The target is SigW from Planctomycetaceae, an ECF sigma factor, one of the proteins that direct bacterial RNA polymerase to particular promoters. The site is a mostly helical surface that mixes aromatic and charged side chains, and the binder is a nanobody.

Target sequence: MAERETQPDPDDLEAVYAAYARELWALFYSRCSDRELAADAVQEAFWRFHSKRPSDLKDSRAWLIRVGTNWLRDRGRRKRRAAKSVESLSHVPDGRDGPDEGPLSAELRDEVREAIKRLKLEDREVLVLKYALDWSSARIASTLGVAVTAVDMRLSRARRRLAELLESNNPNRSTDRTSE

Starting nanobody: QVQLVESGGGVVQTGDSLMLSCTVSGHTLSELSVGWFRQTPRKQREFVAAITYLSGNTIYGNSVKGRFTVSRDNAKNMVYLRMNSLKPEDTAVYFCAVNKDYLRALFFPSGIDYWGQGTQVTVSS

In silico complex, binder last:
């Protein structure tokens, strides 16, 4: 008996959902930068898993990722302006949502979120998985099918580009570190 | 507390249409995933339809796809189920259902946070 090969039973939808839903959400969110659209992709992927998955499926996680990713891509092409509009207006910050290490104000969080959307897709993916979900570079690499060194390079590049974008949104930042 | 009240059930003939309504109170509908389930005696509640967290995405059970339409009106905090081409097999108690957490599953009963009381739909031959 190989305990490390125990996987949720594909016929136990609740177990499969518990095992993968959060990971799928994070991956989809990293790609579309829209919390609610990512959640819709999770629901759609799991509904299709329940209703029409192949009978001899060997890797439920991979299948779910593929289906949800394809759904997001297809929906994004057809509804890109509406989805962007909803994301821009989807959340009014409430600074009283529980204990929070939140080092960022609501205004700065919005500024960071907008800057993240302007990153290249591959850089945005690694940045979000690293800092929103606290994933290791190894876990990110495994999930994305790339080398760990590529993840680290993308993280370095994403951080640098994000700093540049935040600096250009606040042109006084680099010249006034201490006097203002 | 979230409260759900269904209305619009009744007795109709095969082939008829019917629209169910669900009034949601105690929470803003635009922050909920909402859906409809149905139950016949001695069976578990069966998934019928849902609108996921975003207003544009809908999911339908295989037996109702193409015949039923789920919709919502966020301004009125109401959810609707339009049922066309009704069949005797659609006879059931219909329940409105919501989740506050957008990562809770919509399509099996144990994943649902809040239920309505149900409204009876009976389709005569």

Every structure here is predicted, and every change in binding is computed from those structures rather than measured. Residues are numbered sequentially along each chain, not by an antibody scheme. Each candidate mutates the current lead, the best nanobody so far.

Q: What happens with I59P+L106R? I59 in CDR2 rests against target Q43 and W47, while L106 in CDR3 touches Q43 and hydrogen-bonds to it through the backbone.

A: Predicted binding is far weaker, and the nanobody cannot be placed reliably on the target. Proline may distort CDR2, or arginine may fit poorly near Q43, but their effects cannot be separated.

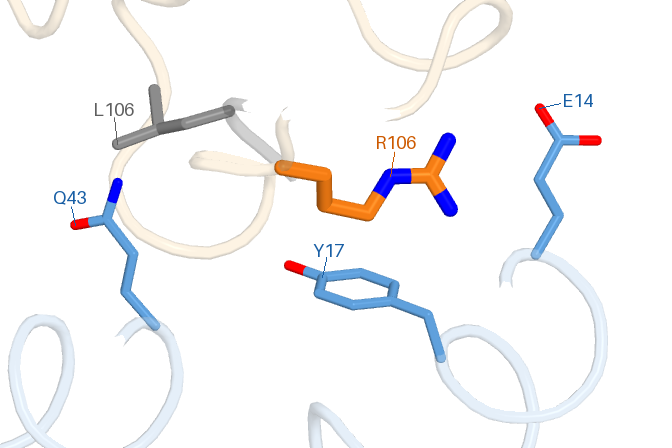
L106R is shown with the old side chain in gray, the new one in orange, and target E14, Y17 and Q43 in blue. Here and below, any dashes link polar atoms that lie close in one sampled model; only those that persist from model to model count as bonds in the text.

Q: How does T52N fare? This CDR2 threonine hydrogen-bonds to target D40 and lies against D40 and Q43.

A: It ranks about the same. Asparagine still touches D40 but gives up the hydrogen bond and the Q43 contact, which suggests that neither is essential here.

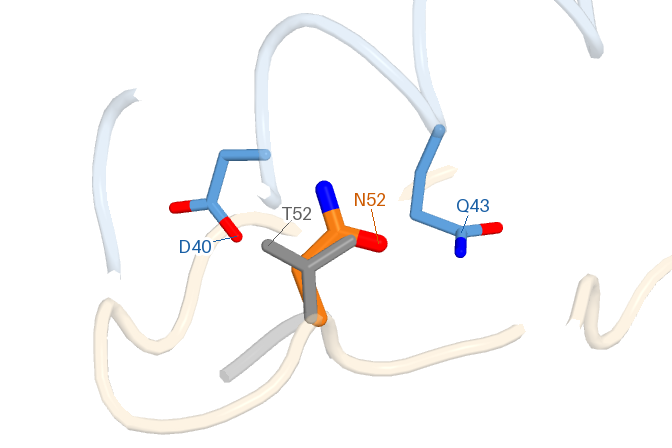
T52N is shown with target D40 and Q43.

Q: What about L54F, at a CDR2 leucine that leans on target E36 and L37?

A: Predicted binding is essentially unchanged. Phenylalanine keeps only the E36 contact. Backbone hydrogen bonds appear from binder Y60 to target W47 and from binder A105 to target Y17, without a net benefit.

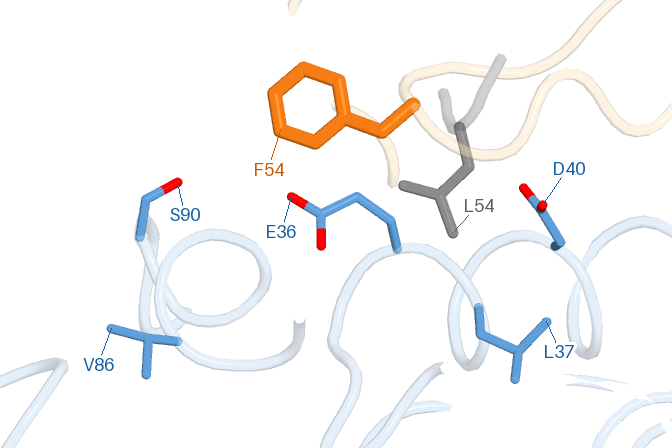
L54F appears with target E36, L37, D40, V86 and S90.

Q: F107 in CDR3 sits among target L13, F46 and W47. What does F107R do?

A: It brings a large predicted loss, with no trustworthy bound arrangement to inspect. Those target side chains form a hydrophobic patch, which probably suits an aromatic ring much better than a charge that must shed water to enter.

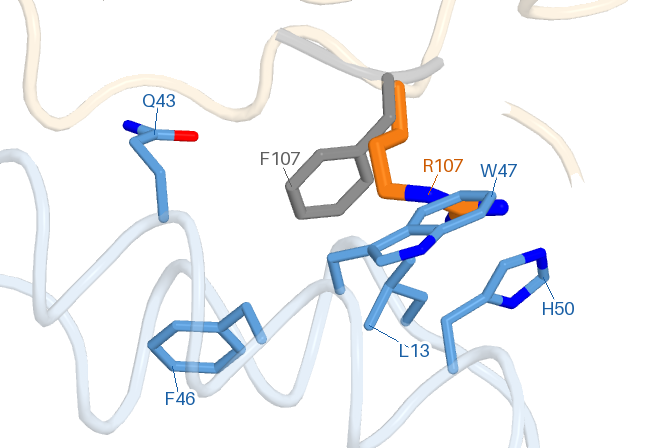
F107R is overlaid on the earlier design's pose, with target L13, Q43, F46, W47 and H50.

Q: How does L54W+N57R compare? In CDR2, L54 touches target E36 and L37, while N57 contacts target W71 and hydrogen-bonds to R75.

A: The candidate ranks level with the current lead. W54 lies along target E36, A39 and Q43, hydrogen-bonding to D40 and the E36 backbone. R57 touches target D40 and W71 and forms a salt bridge with E44, but also approaches the positive R75. That repulsion, and the lost bond from binder T52 to D40, may cancel the additions.

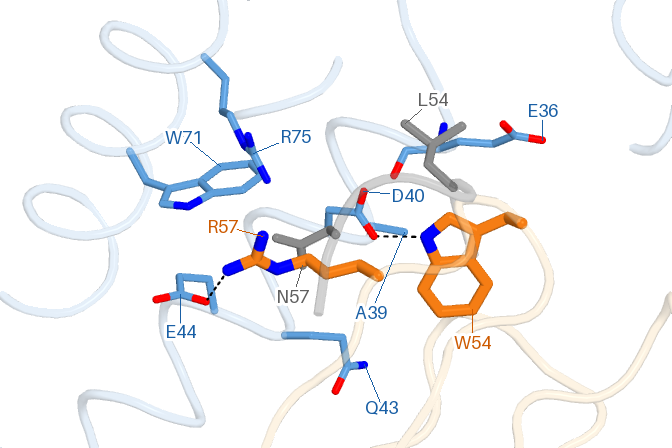
L54W+N57R is shown among target E36, D40, E44, W71 and R75.

Q: G111 in CDR3 has no lasting contact with the target. What comes of G111H?

A: It is expected to enhance affinity and becomes the current lead. Histidine settles against target Y17, plausibly supplying ring contact where glycine had no side chain to offer. Elsewhere, binder Y60 gains a backbone hydrogen bond to target W47, and binder K65 comes near the like-charged target K52.

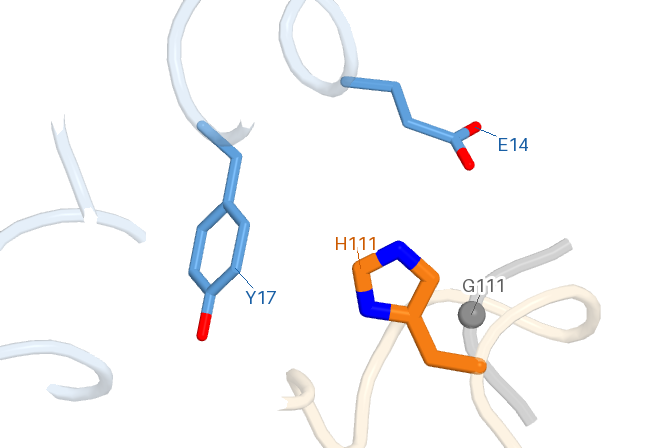
G111H is shown with target E14 and Y17.

Q: With H111 in place, what does Y102R do? This CDR3 tyrosine contacts target W25, R35 and A39.

A: Predicted affinity stays about where it was. Arginine keeps A39 and exchanges the other contacts for a salt bridge with target E36, apparently an even trade.

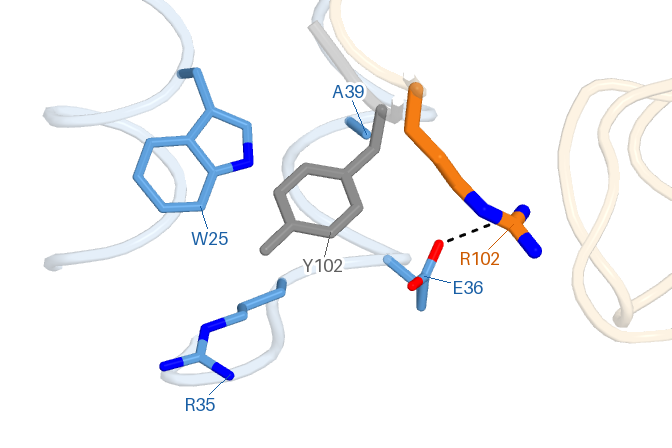
Y102R appears with target W25, R35, E36 and A39.

Q: And F108D, at a CDR3 ring that covers target L13, E14 and Y17?

A: This is predicted to weaken binding greatly. Aspartate only grazes L13 and E14, and binder S110 loses its hydrogen bond to E14. The likely costs are the missing nonpolar surface and a negative charge placed near a glutamate.

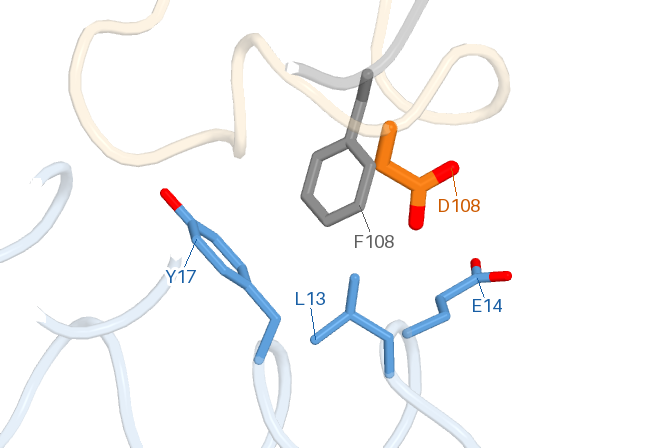
F108D is shown with target L13, E14 and Y17.

Q: A105 in CDR3 touches target Y17 and makes a backbone hydrogen bond to it. How does A105P fare?

A: It ranks far lower. Proline still touches Y17, but the hydrogen bond disappears, and other contacts shift, including the loss of binder Y102 against target W25. Proline's constrained backbone may force the loop out of its preferred shape.

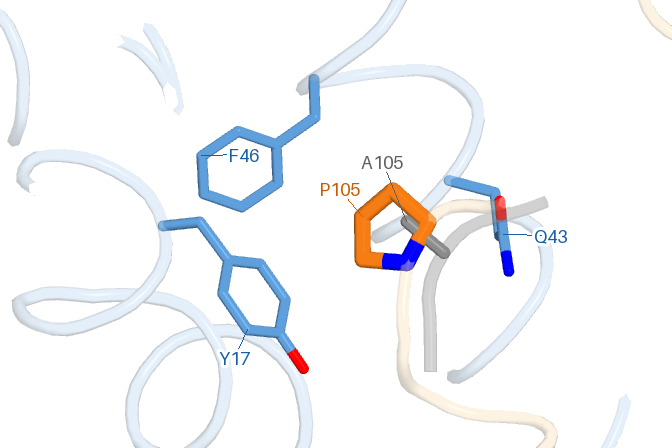
A105P is shown beside target Y17, Q43 and F46.

Q: What about T52P, where the CDR2 threonine touches and hydrogen-bonds to target D40?

A: There is no appreciable predicted change. Proline hardly reaches D40, and binder S55 also loses its hydrogen bond to that residue. As with T52N, the threonine's bond seems dispensable.

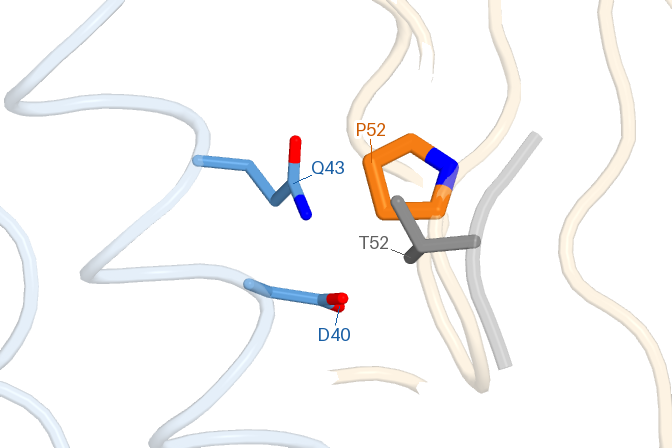
T52P appears with target D40 and Q43.

Q: What follows from Y53R+F108S? Y53 in CDR2 rests on target E36, and F108 on target L13, E14 and Y17.

A: The pair is expected to reduce affinity. R53 finds no stable partner, and S108 only brushes L13 and E14. Lost bulk at 108 would agree with the F108D result, though either mutation could contribute.

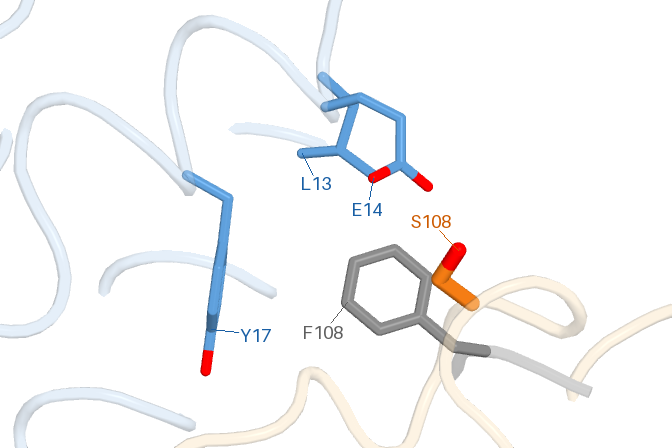
F108S is shown with target L13, E14 and Y17.

Q: How does F108M do at that same spot against target L13, E14 and Y17?

A: It ranks alongside the current lead. Methionine preserves those contacts, while binder H111 picks up a hydrogen bond to E14. The position appears to need a sizeable hydrophobic side chain, which does not have to be aromatic.

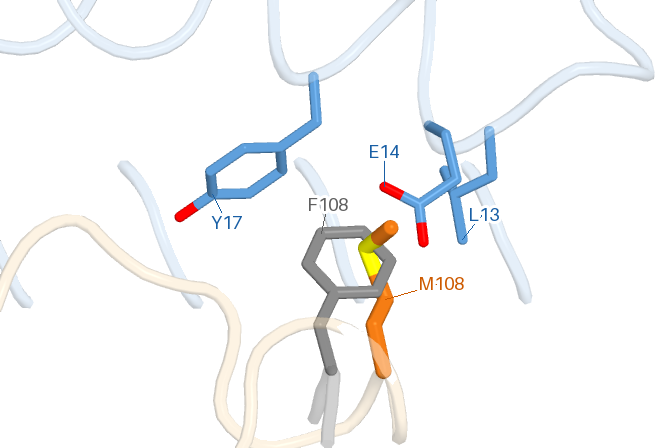
F108M appears beside target L13, E14 and Y17.

Q: Y53F removes the hydroxyl from the CDR2 tyrosine lying on target E36. What is the effect?

A: Predicted binding holds steady. Phenylalanine makes the same contact, so the hydroxyl seems to add little in this design.

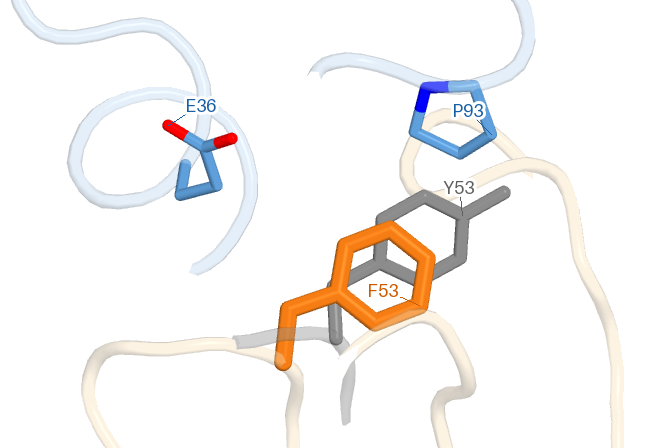
Y53F is shown with target E36 and P93.

Q: In the current lead, L54 has no persistent target contact. What does L54Y do?

A: Expected affinity is about the same. Tyrosine reaches target E36 as binder Y53 loses contact with it, so one ring may simply be standing in for another.

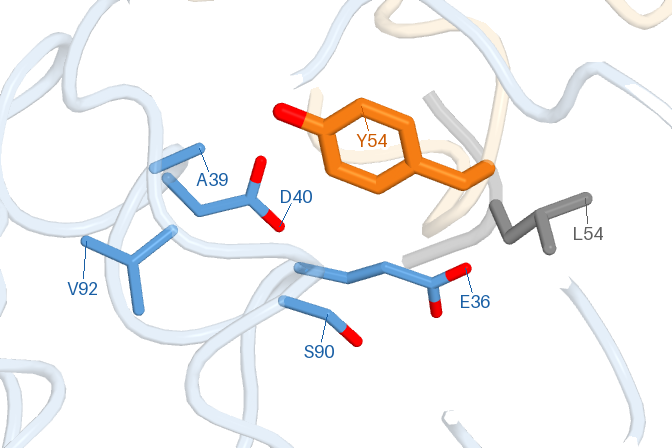
L54Y appears with target E36, A39, D40, S90 and V92.

Q: What about L54R+S55W? L54 still lacks a steady partner, and its CDR2 neighbour S55 hydrogen-bonds to target D40.

A: The result is a predicted gain, and both mutations join G111H in the current lead. R54 rests on target E36. W55 trades the D40 bond for one to target D34 and spreads across D34, E36, L37 and K79. The broad tryptophan contact is a plausible cause, and arginine may suit the acidic surroundings, but neither mutation is tested alone.

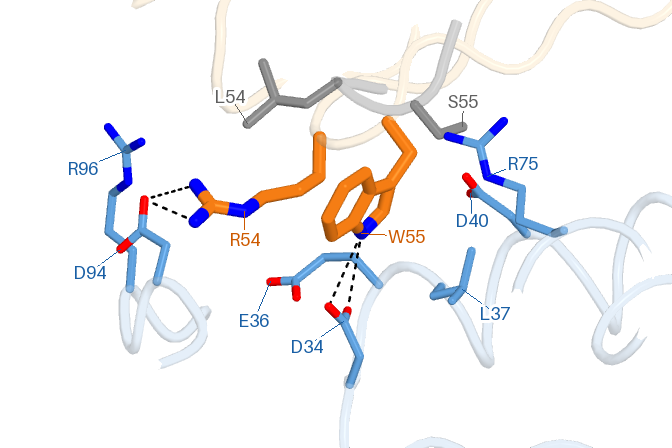
L54R+S55W is shown among target D34, E36, L37, D40 and R75.

Q: S110 in CDR3 hydrogen-bonds to target E14. How does S110D compare?

A: Predicted binding is weaker. The hydrogen bond gives way to a close approach between negative side chains, which probably repel. Binder Y53 also loses a hydrogen bond to target E36.

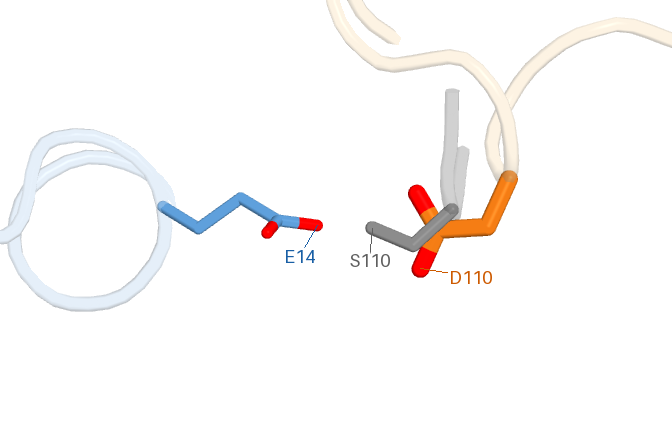
S110D is shown with target E14.

Q: What happens with A105L, at the CDR3 alanine that now simply rests against target Y17?

A: It is predicted to strengthen binding and is carried forward. Leucine keeps Y17 and extends to target Q43 and F46, likely filling space that alanine leaves open without constraining the backbone as proline does. Binder L103 gains contact with target V42 and binder F107 with target H50, while some contacts lapse, including binder Y60's backbone bond to target W47.

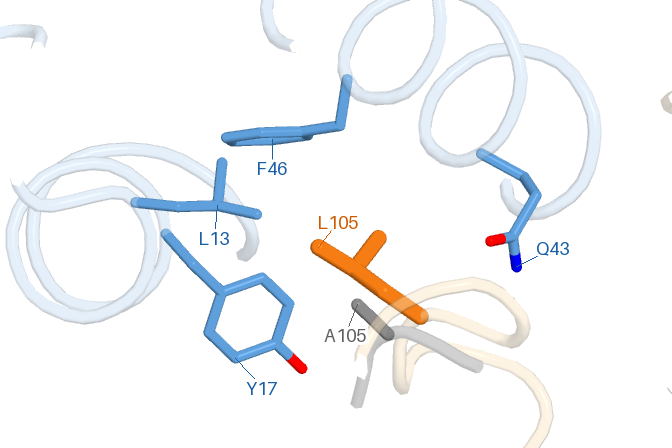
A105L appears with target L13, Y17, Q43 and F46.

The best design overall is L54R+S55W+A105L+G111H. It ranks far higher than the starting nanobody, and its interface is predicted with confidence.

Final sequence: QVQLVESGGGVVQTGDSLMLSCTVSGHTLSELSVGWFRQTPRKQREFVAAITYRWGNTIYGNSVKGRFTVSRDNAKNMVYLRMNSLKPEDTAVYFCAVNKDYLRLLFFPSHIDYWGQGTQVTVSS

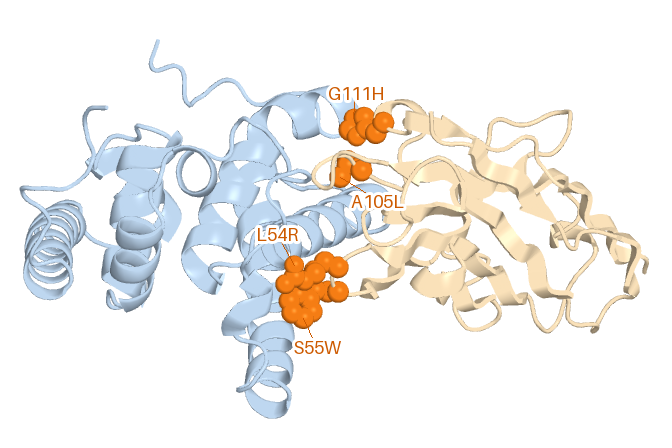
The whole final complex is shown with the target in pale blue, the binder in pale orange, and the side chains that differ from the start as orange spheres.

So what does SigW want from a binder? The predictions favor a CDR3 that lays hydrophobic side chains over target L13, Y17, F46 and W47: leucine at 105, phenylalanine at 107, and phenylalanine or methionine at 108. Histidine at 111 extends that surface against target Y17 and can hydrogen-bond to E14. The loop's backbone also takes part, with binder L103 bonding to target Y17, and binder R104 and L106 to target Q43. Binder I59 and framework F47 add further contact with target W47.

On the CDR2 side, the predictions favor arginine at 54 together with tryptophan at 55, against the acidic stretch around target D34 and E36. Binder positions 52, 53, 54 and 102 tolerate the single mutations tried without benefiting from them, so a new hydrogen bond or salt bridge is no guarantee of a predicted gain.

The changes to avoid, by these predictions, are arginine at 107, a small polar or acidic residue at 108, a negative charge at 110 beside target E14, proline at 105, and the combination I59P+L106R.